# Pairing a minibinder with a β-strand of prolyl 4-hydroxylase 1

A site made of exposed β-strands and oily side chains poses two chemical problems: a binder must replace water's hydrogen bonds to the backbone while fitting the nonpolar surface alongside. Here the site lay on the Fe2OG dioxygenase domain of Arabidopsis thaliana prolyl 4-hydroxylase 1, and the partner was a 74-residue minibinder. All structures and binding effects were computed, not measured.

Target sequence: NGELIQVLRYEPQQFYKPHHDYFADTFNLKRGGQRVATMLMYLTDDVEGGETYFPLAGDGDCTCGGKIMKGISVKPTKGDAVLFWSMGLDGQSDPRSIHGGCEVLSGEKWSATKWMRQ

Starting binder: GEFIFRIGGFEVEIIAIDPDDDFFDLLSNIFIIIRARRLPPDEDDNEEEEEIEFIDIFEEIMDSLEKLFEEAER

Predicted complex (target, then binder):
């Protein structure tokens, strides 16, 4: 069972700071269990910036909203999705899946997100 | 390894950080990219205003992964 799909629209200058999808509170856990994976679907092309940014993944550099940042970023390309795990193989949260939305520099970013729960 | 397959008029490619992974090793990656592209228009149907059904394709993929994850937990 998964959660309902959330559709988000980002305009230029909008961003989301890094966060983790793993629930830390009992209210959300009781409603449907812990999130184990996230599917983030990119619905639009012609977006500058707007990368999905994983600050704790890898040891290299990436571009995030026109800035060089440490971590990995994924460009928003229509028809692509990023699937990432919030729960490790040991059942604990995996901080490497902490992610954010980089600033949109031009265009309009539309995305859809679906969470897989236990 | 890379996995390429076809679903509902789309070619779907699974892209891992390490290209030598098999499918089950993909579950150990931090993340993977799933790339869906509408198949080439040898049918020449690009003049219609078509609804992009990427969400439906990705939902099928997510459902399949949920089954695999449940098997891995048992």
């Amino acid at each position: 069972n998964g959660e309902l799909i959330q559709v988000l629209r980002y305009e230029p200058q909008q961003f989301y700071k890094p966060h983790h999808d793993y629930f830390a509170d009992t209210f959300n856990l009781k409603r449907g269990g812990q999130r184990v994976a996230t599917m983030l679907m990119y619905l639009t092309d012609d977006v500058e910036g707007g990368e999905t940014y994983f600050p704790l993944a890898g040891d290299g550099d990436c571009t995030c909203g026109g800035k060089i940042m440490k971590g990995i970023s994924v460009k928003p390309t229509k028809g692509d999705a990023v699937l990432f795990w919030s729960m490790g193989l040991d059942g604990q949260s995996d901080p490497r899946s902490i992610h954010g939305g980089c600033e949109v520099l031009s265009g309009e970013k539309w995305s859809a997100t679906k969470w897989m729960r236990q | 390894g890379e996995f390429i397959f076809r679903i509902g008029g789309f070619e779907v490619e699974i892209i891992a950080i390490d290209p030598d992974d098999d499918f089950f090793d993909l579950l150990s990656n931090i993340f993977i990219i799933i790339r869906a592209r509408r198949l080439p228009p040898d049918e020449d149907d690009n003049e219609e205003e078509e609804e992009i059904e990427f969400i439906d394709i990705f939902e099928e993929i997510m459902d399949s992964l949920e089954k695999l994850f449940e098997e891995a937990e048992r």

The binder's third strand paired with target G79 to L83, the preceding loop reached target W85, and its helix lay across target M39, M41 and M116. Each variant was built on the best design so far, called the template, and compared with it.

## The strand and its flanks

The first variant carried L26->W/R37->Y/E66->T. Binder L26 had grazed target W85, R37 had lacked a steady partner, and E66 had met target M116 and the backbone of N1. This binder was predicted to underperform the template by far. It could not be placed reliably on the target, so no contacts explained the loss.

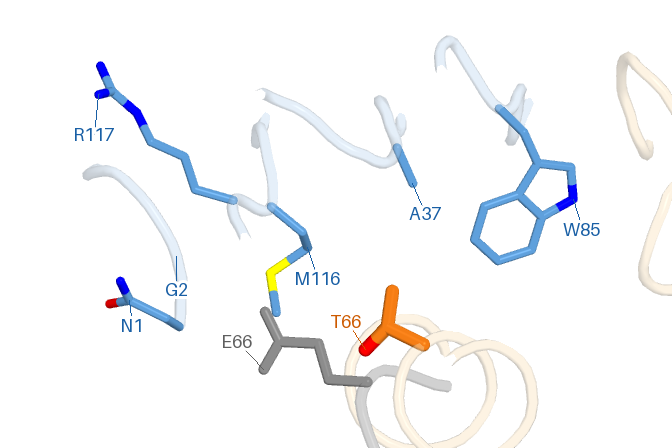
E66->T near target N1, M116 and R117, with the old side chain gray, the new one orange and target residues blue. Here and below, any dashes link polar atoms that lie close in one sampled model; the discussion ignores those that don't recur across predictions.

Before I30->L/I34->D/R35->G, binder I30 had touched target A57 and R96, I34 had covered target M39 and L83, and R35 had formed a salt bridge with target D80. The set appeared strongly unfavorable to predicted binding, and no trustworthy complex emerged. Plausibly, aspartate was costly to bury, while glycine removed the salt bridge and loosened the strand.

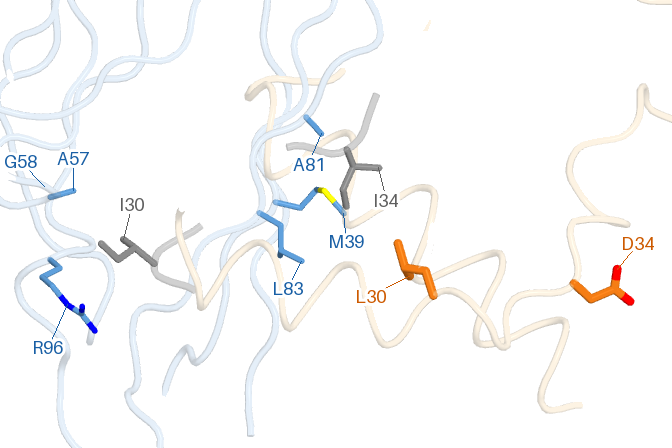
I30->L/I34->D, laid onto the template's pose, near target M39, A57, L83 and R96.

I33->F/F69->H replaced a strand residue resting on target V74 and a helix residue resting on target M116. The pair seemed to help modelled binding and became the template. Binder F33 reached target V82 as well as V74, and H69 lay against target V36 and W85. Binder D18 gained a salt bridge to target R96, although a few nonpolar contacts elsewhere lapsed. The larger ring may have covered the valines better, but the mutations shared the credit.

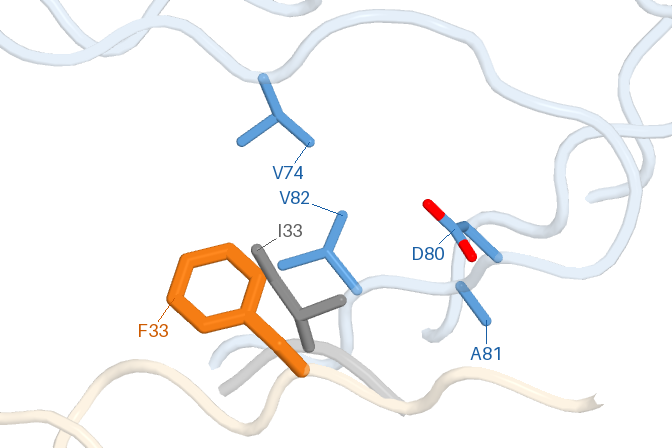
I33->F beside target V74 and V82.

I32->V/I34->V shortened two strand residues: binder I32 had covered target L83 and W85, and I34 had covered target M39. The variant was predicted to bind far less well than the template. Both valines kept their backbone hydrogen bonds, but the contacts with W85 and M39 disappeared, as did the salt bridge from binder E59 to target K114. Strand pairing apparently needed the support of side chains long enough to reach the hydrophobic surface.

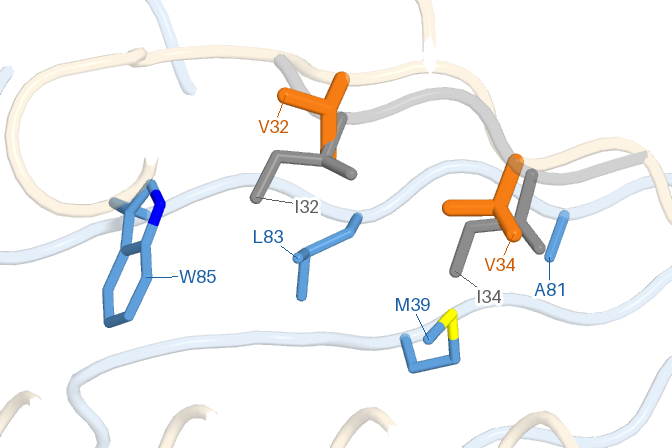
I32->V/I34->V among target M39, A81, L83 and W85.

In I30->V/E73->G, the old isoleucine had touched target R96 and S97 and bonded backbone to backbone with W85, while the glutamate had brushed target M87 and Q118. The mutations appeared inconsequential for predicted binding, and the template stayed. Binder V30 kept the hydrogen bond and the R96 contact, while G73 touched nothing steadily. The lost contacts, including binder D18's salt bridge, probably contributed little.

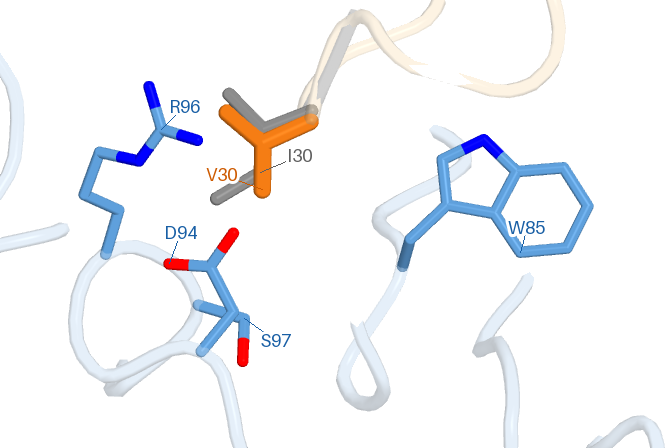
I30->V near target W85, R96 and S97.

## The helix face and the loop

I32->K/M62->F altered the binder's cover for target L83 and W85, along with a methionine nestled among target M39, K114, W115 and M116. The pair seemed to hurt modelled binding severely, leaving no dependable placement. Lysine may have brought charge onto an oily surface, or a rigid ring may have fitted poorly where methionine could bend.

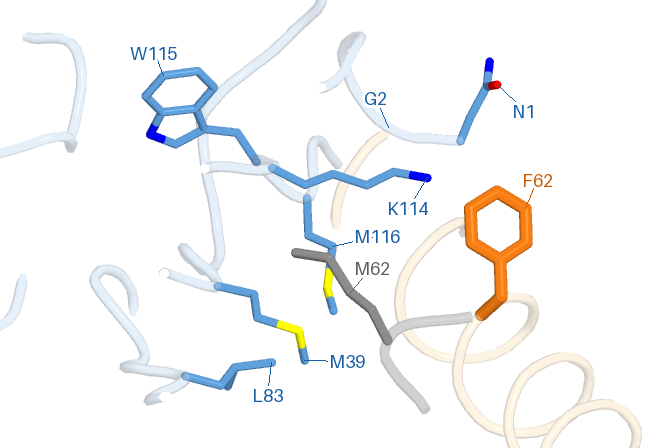
M62->F, laid onto the template's pose, near target M39, K114, W115 and M116.

Ahead of N29->L/E59->D, binder N29 had bonded through its backbone to target W85, and E59 had touched target I5 and formed a salt bridge with K114. This variant fell short of the template in predicted binding. Both polar links survived, but the shorter D59 no longer reached I5, and binder D18 and P19 lost target contacts. Reach may have mattered alongside charge, though the leucine could also have been responsible.

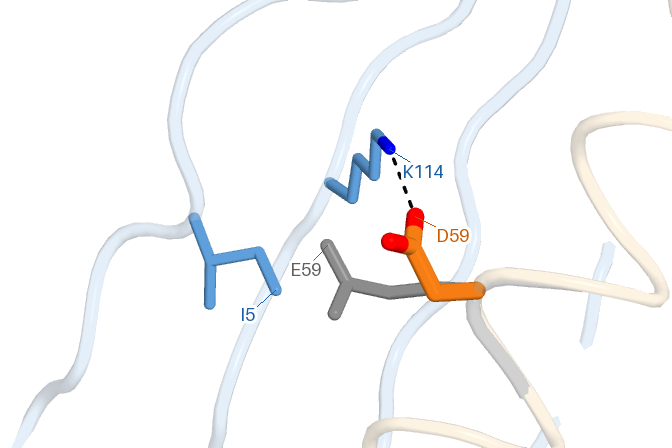
E59->D beside target I5 and K114.

E59->Y/E66->M removed two binder acids, one paired with target K114 and the other touching target N1 and M116. The change appeared unfavorable to computed binding. Binder Y59 lay against target I5, M41 and K114, and M66 against target V36 and M116. The added nonpolar contact perhaps failed to repay the lost salt bridge and the lost hydrogen bond to N1.

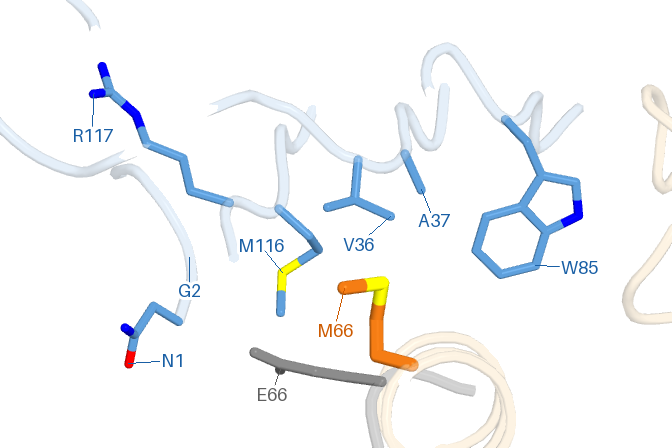
E66->M near target N1, V36 and M116.

L26->N/F58->W changed a loop residue whose backbone now bonded to target W85, and a helix ring seated among target M39, M41, G79, D80 and A81. Predicted binding suffered greatly. Binder W58 lost G79 and D80, while N26 and N29 both let go of W85. The indole may have been too bulky for this seat, but the disturbed loop offered another explanation.

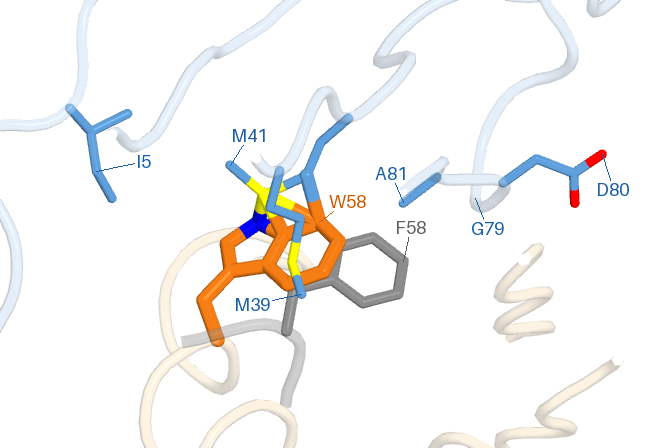
F58->W among target M39, M41, G79, D80 and A81.

E59->W/H69->W replaced the binder's salt bridge partner for target K114 and the histidine beside target V36 and W85. The variant was modelled as a weaker binder than the template. Binder W59 added target M41 and W69 added target L89, but the salt bridge was gone and binder E66 lost its hydrogen bond. As with tyrosine at 59, extra surface seemed a poor trade for polar links.

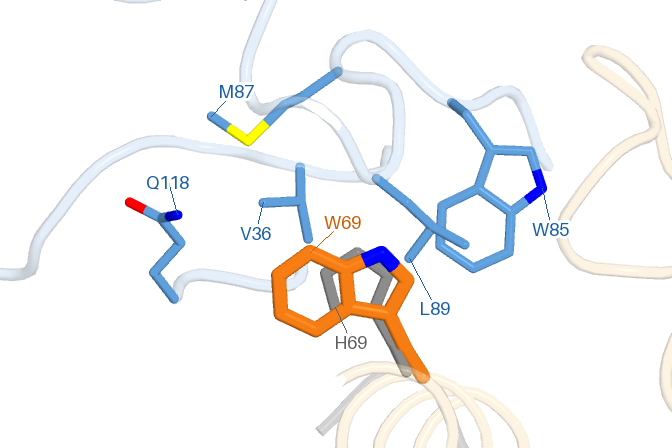
H69->W near target V36, W85 and L89.

## The rim of the interface

I30->P/D56->A exchanged the loop residue beside target W85, R96 and S97, and a helix residue with no steady partner. The pair appeared to leave predicted binding about the same, so the template stood. Binder P30 retained the R96 contact and the backbone bond to W85, while A56 stayed clear of the target. Since proline has no backbone NH, that bond presumably used its carbonyl, which any residue can supply.

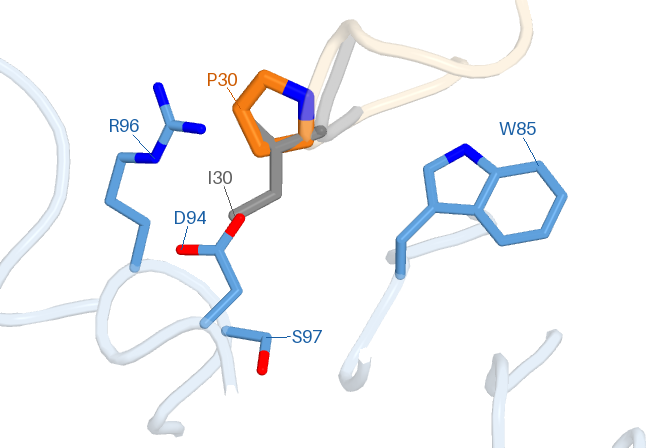
I30->P near target W85, R96 and S97.

E51->Q/E73->M changed glutamates at opposite ends of the helix: binder E51 had made no lasting contact, and E73 had only skimmed target M87 and Q118. The pair seemed to help predicted binding and was carried forward. Binder Q51 touched target L43 and hydrogen-bonded to its backbone, while M73 settled against target L89. Uncharged side chains probably suited these leucine-lined edges, though neither mutation was tested alone.

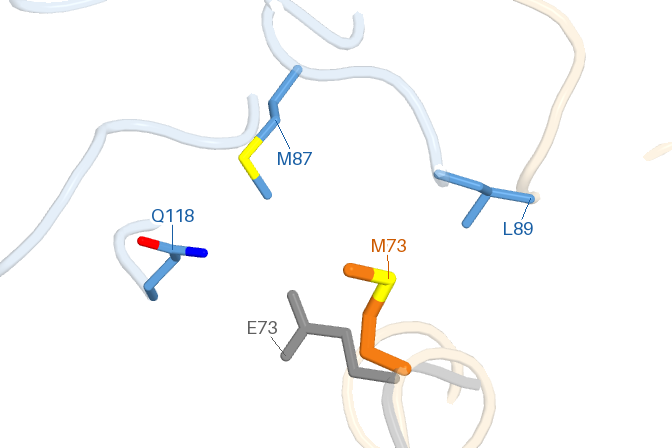
E73->M near target M87, L89 and Q118.

Before P19->Y/F31->W/I55->V, binder P19 had touched target G58 and I72, F31 had rested on target F54, A57 and F84, and I55 had met target M41, L43 and A112. This binder underperformed the template in the prediction. Binder W31 gained target I72, V82 and R96 but lost F84, Y19 lost steady contact, and V55 kept only M41. The larger ring apparently could not offset these losses.

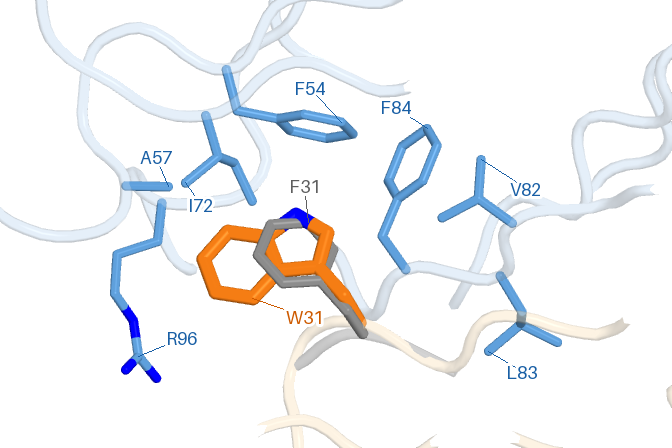
F31->W among target F54, A57, I72, V82 and F84.

## The hydrophobic center and its neighbors

I32->Y/F58->Y/M62->Q altered the binder residues covering target L83 and W85, M39 and M41, and K114 to M116, respectively. The combination appeared highly unfavorable to modelled binding, and no credible arrangement with the target was found. Each mutation added a polar group to a largely nonpolar contact, where shedding water was probably costly.

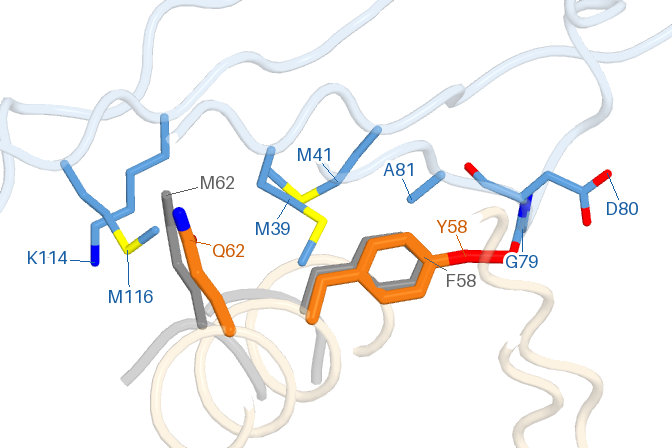
F58->Y/M62->Q near target M39, M41, A81, K114 and M116.

In I17->L/N29->A/E66->K, binder I17 had lacked steady contact, N29 had bonded through its backbone to target W85, and E66 had met target N1 and M116. The set seemed to improve predicted binding and became the template. Binder L17 stayed off the target and A29 kept its bond. Binder K66 still lay along M116 but now hydrogen-bonded to the backbone of target R117 instead of N1. Lysine's long chain and terminal donor may have suited that spot, although its effect was not isolated.

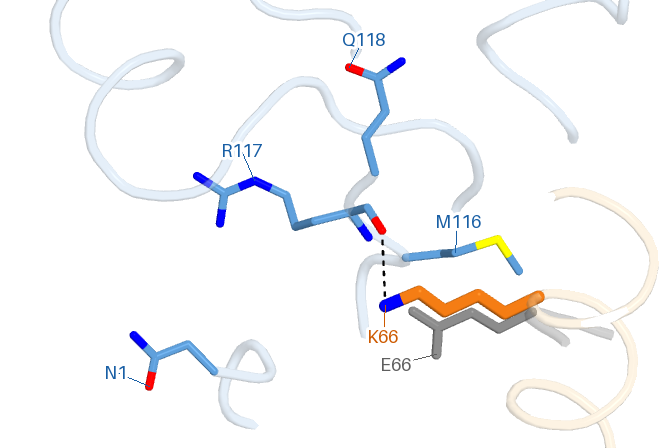
E66->K near target N1, M116 and R117.

I32->V/D63->E changed the strand residue over target L83 and W85, and a helix residue without a steady partner. The variant was predicted to bind less well than the template. Binder V32 again lost W85, while E63 remained out of contact. This pointed to the missing methyl group as the likely cost, consistent with the earlier double valine variant.

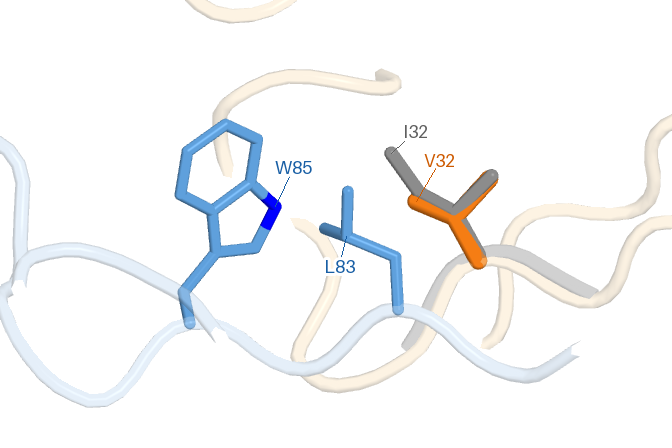
I32->V beside target L83 and W85.

## The assembled interface

The best design carried I17->L/N29->A/I33->F/E51->Q/E66->K/F69->H/E73->M. Its modelled interface was confident, and its predicted binding far exceeded that of the start.

Final binder: GEFIFRIGGFEVEIIALDPDDDFFDLLSAIFIFIRARRLPPDEDDNEEEEQIEFIDIFEEIMDSLKKLHEEAMR

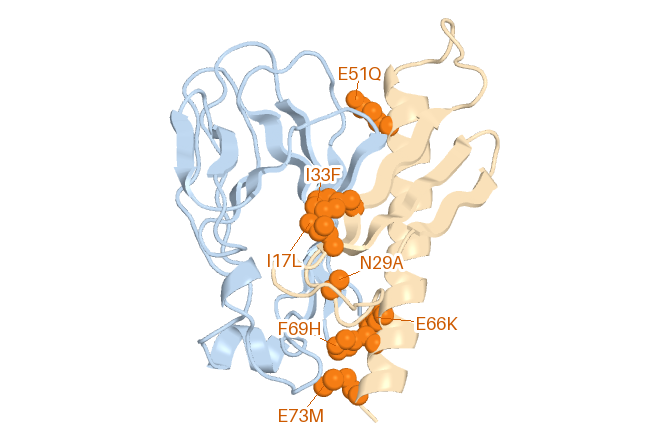
The final complex, with the target pale blue, the binder pale orange and side chains that differ from the start as orange spheres.

The predictions favored a binder strand hydrogen-bonded to target G79, A81 and L83 and supported by close-fitting nonpolar side chains. These were binder I32 over target L83 and W85, I34 over M39, F33 over V74 and V82, and F31 beside F84. On the helix, they favored binder F58 and M62 over the target's methionines, with I55 beside M41 and L43.

Around this center, the preferred design paired binder E59 with target K114 and binder R35 with target D80. It placed long hydrogen-bond donors at binder 51 and 66, histidine at 69 and methionine at 73. Binder position 30 tolerated valine or proline, probably because its backbone did much of the work.

Although mutations always came in groups, the predictions argued against shortening binder I32 or I34, putting charged or polar groups in the hydrophobic center, enlarging F58, and trading the E59 salt bridge for aromatic bulk.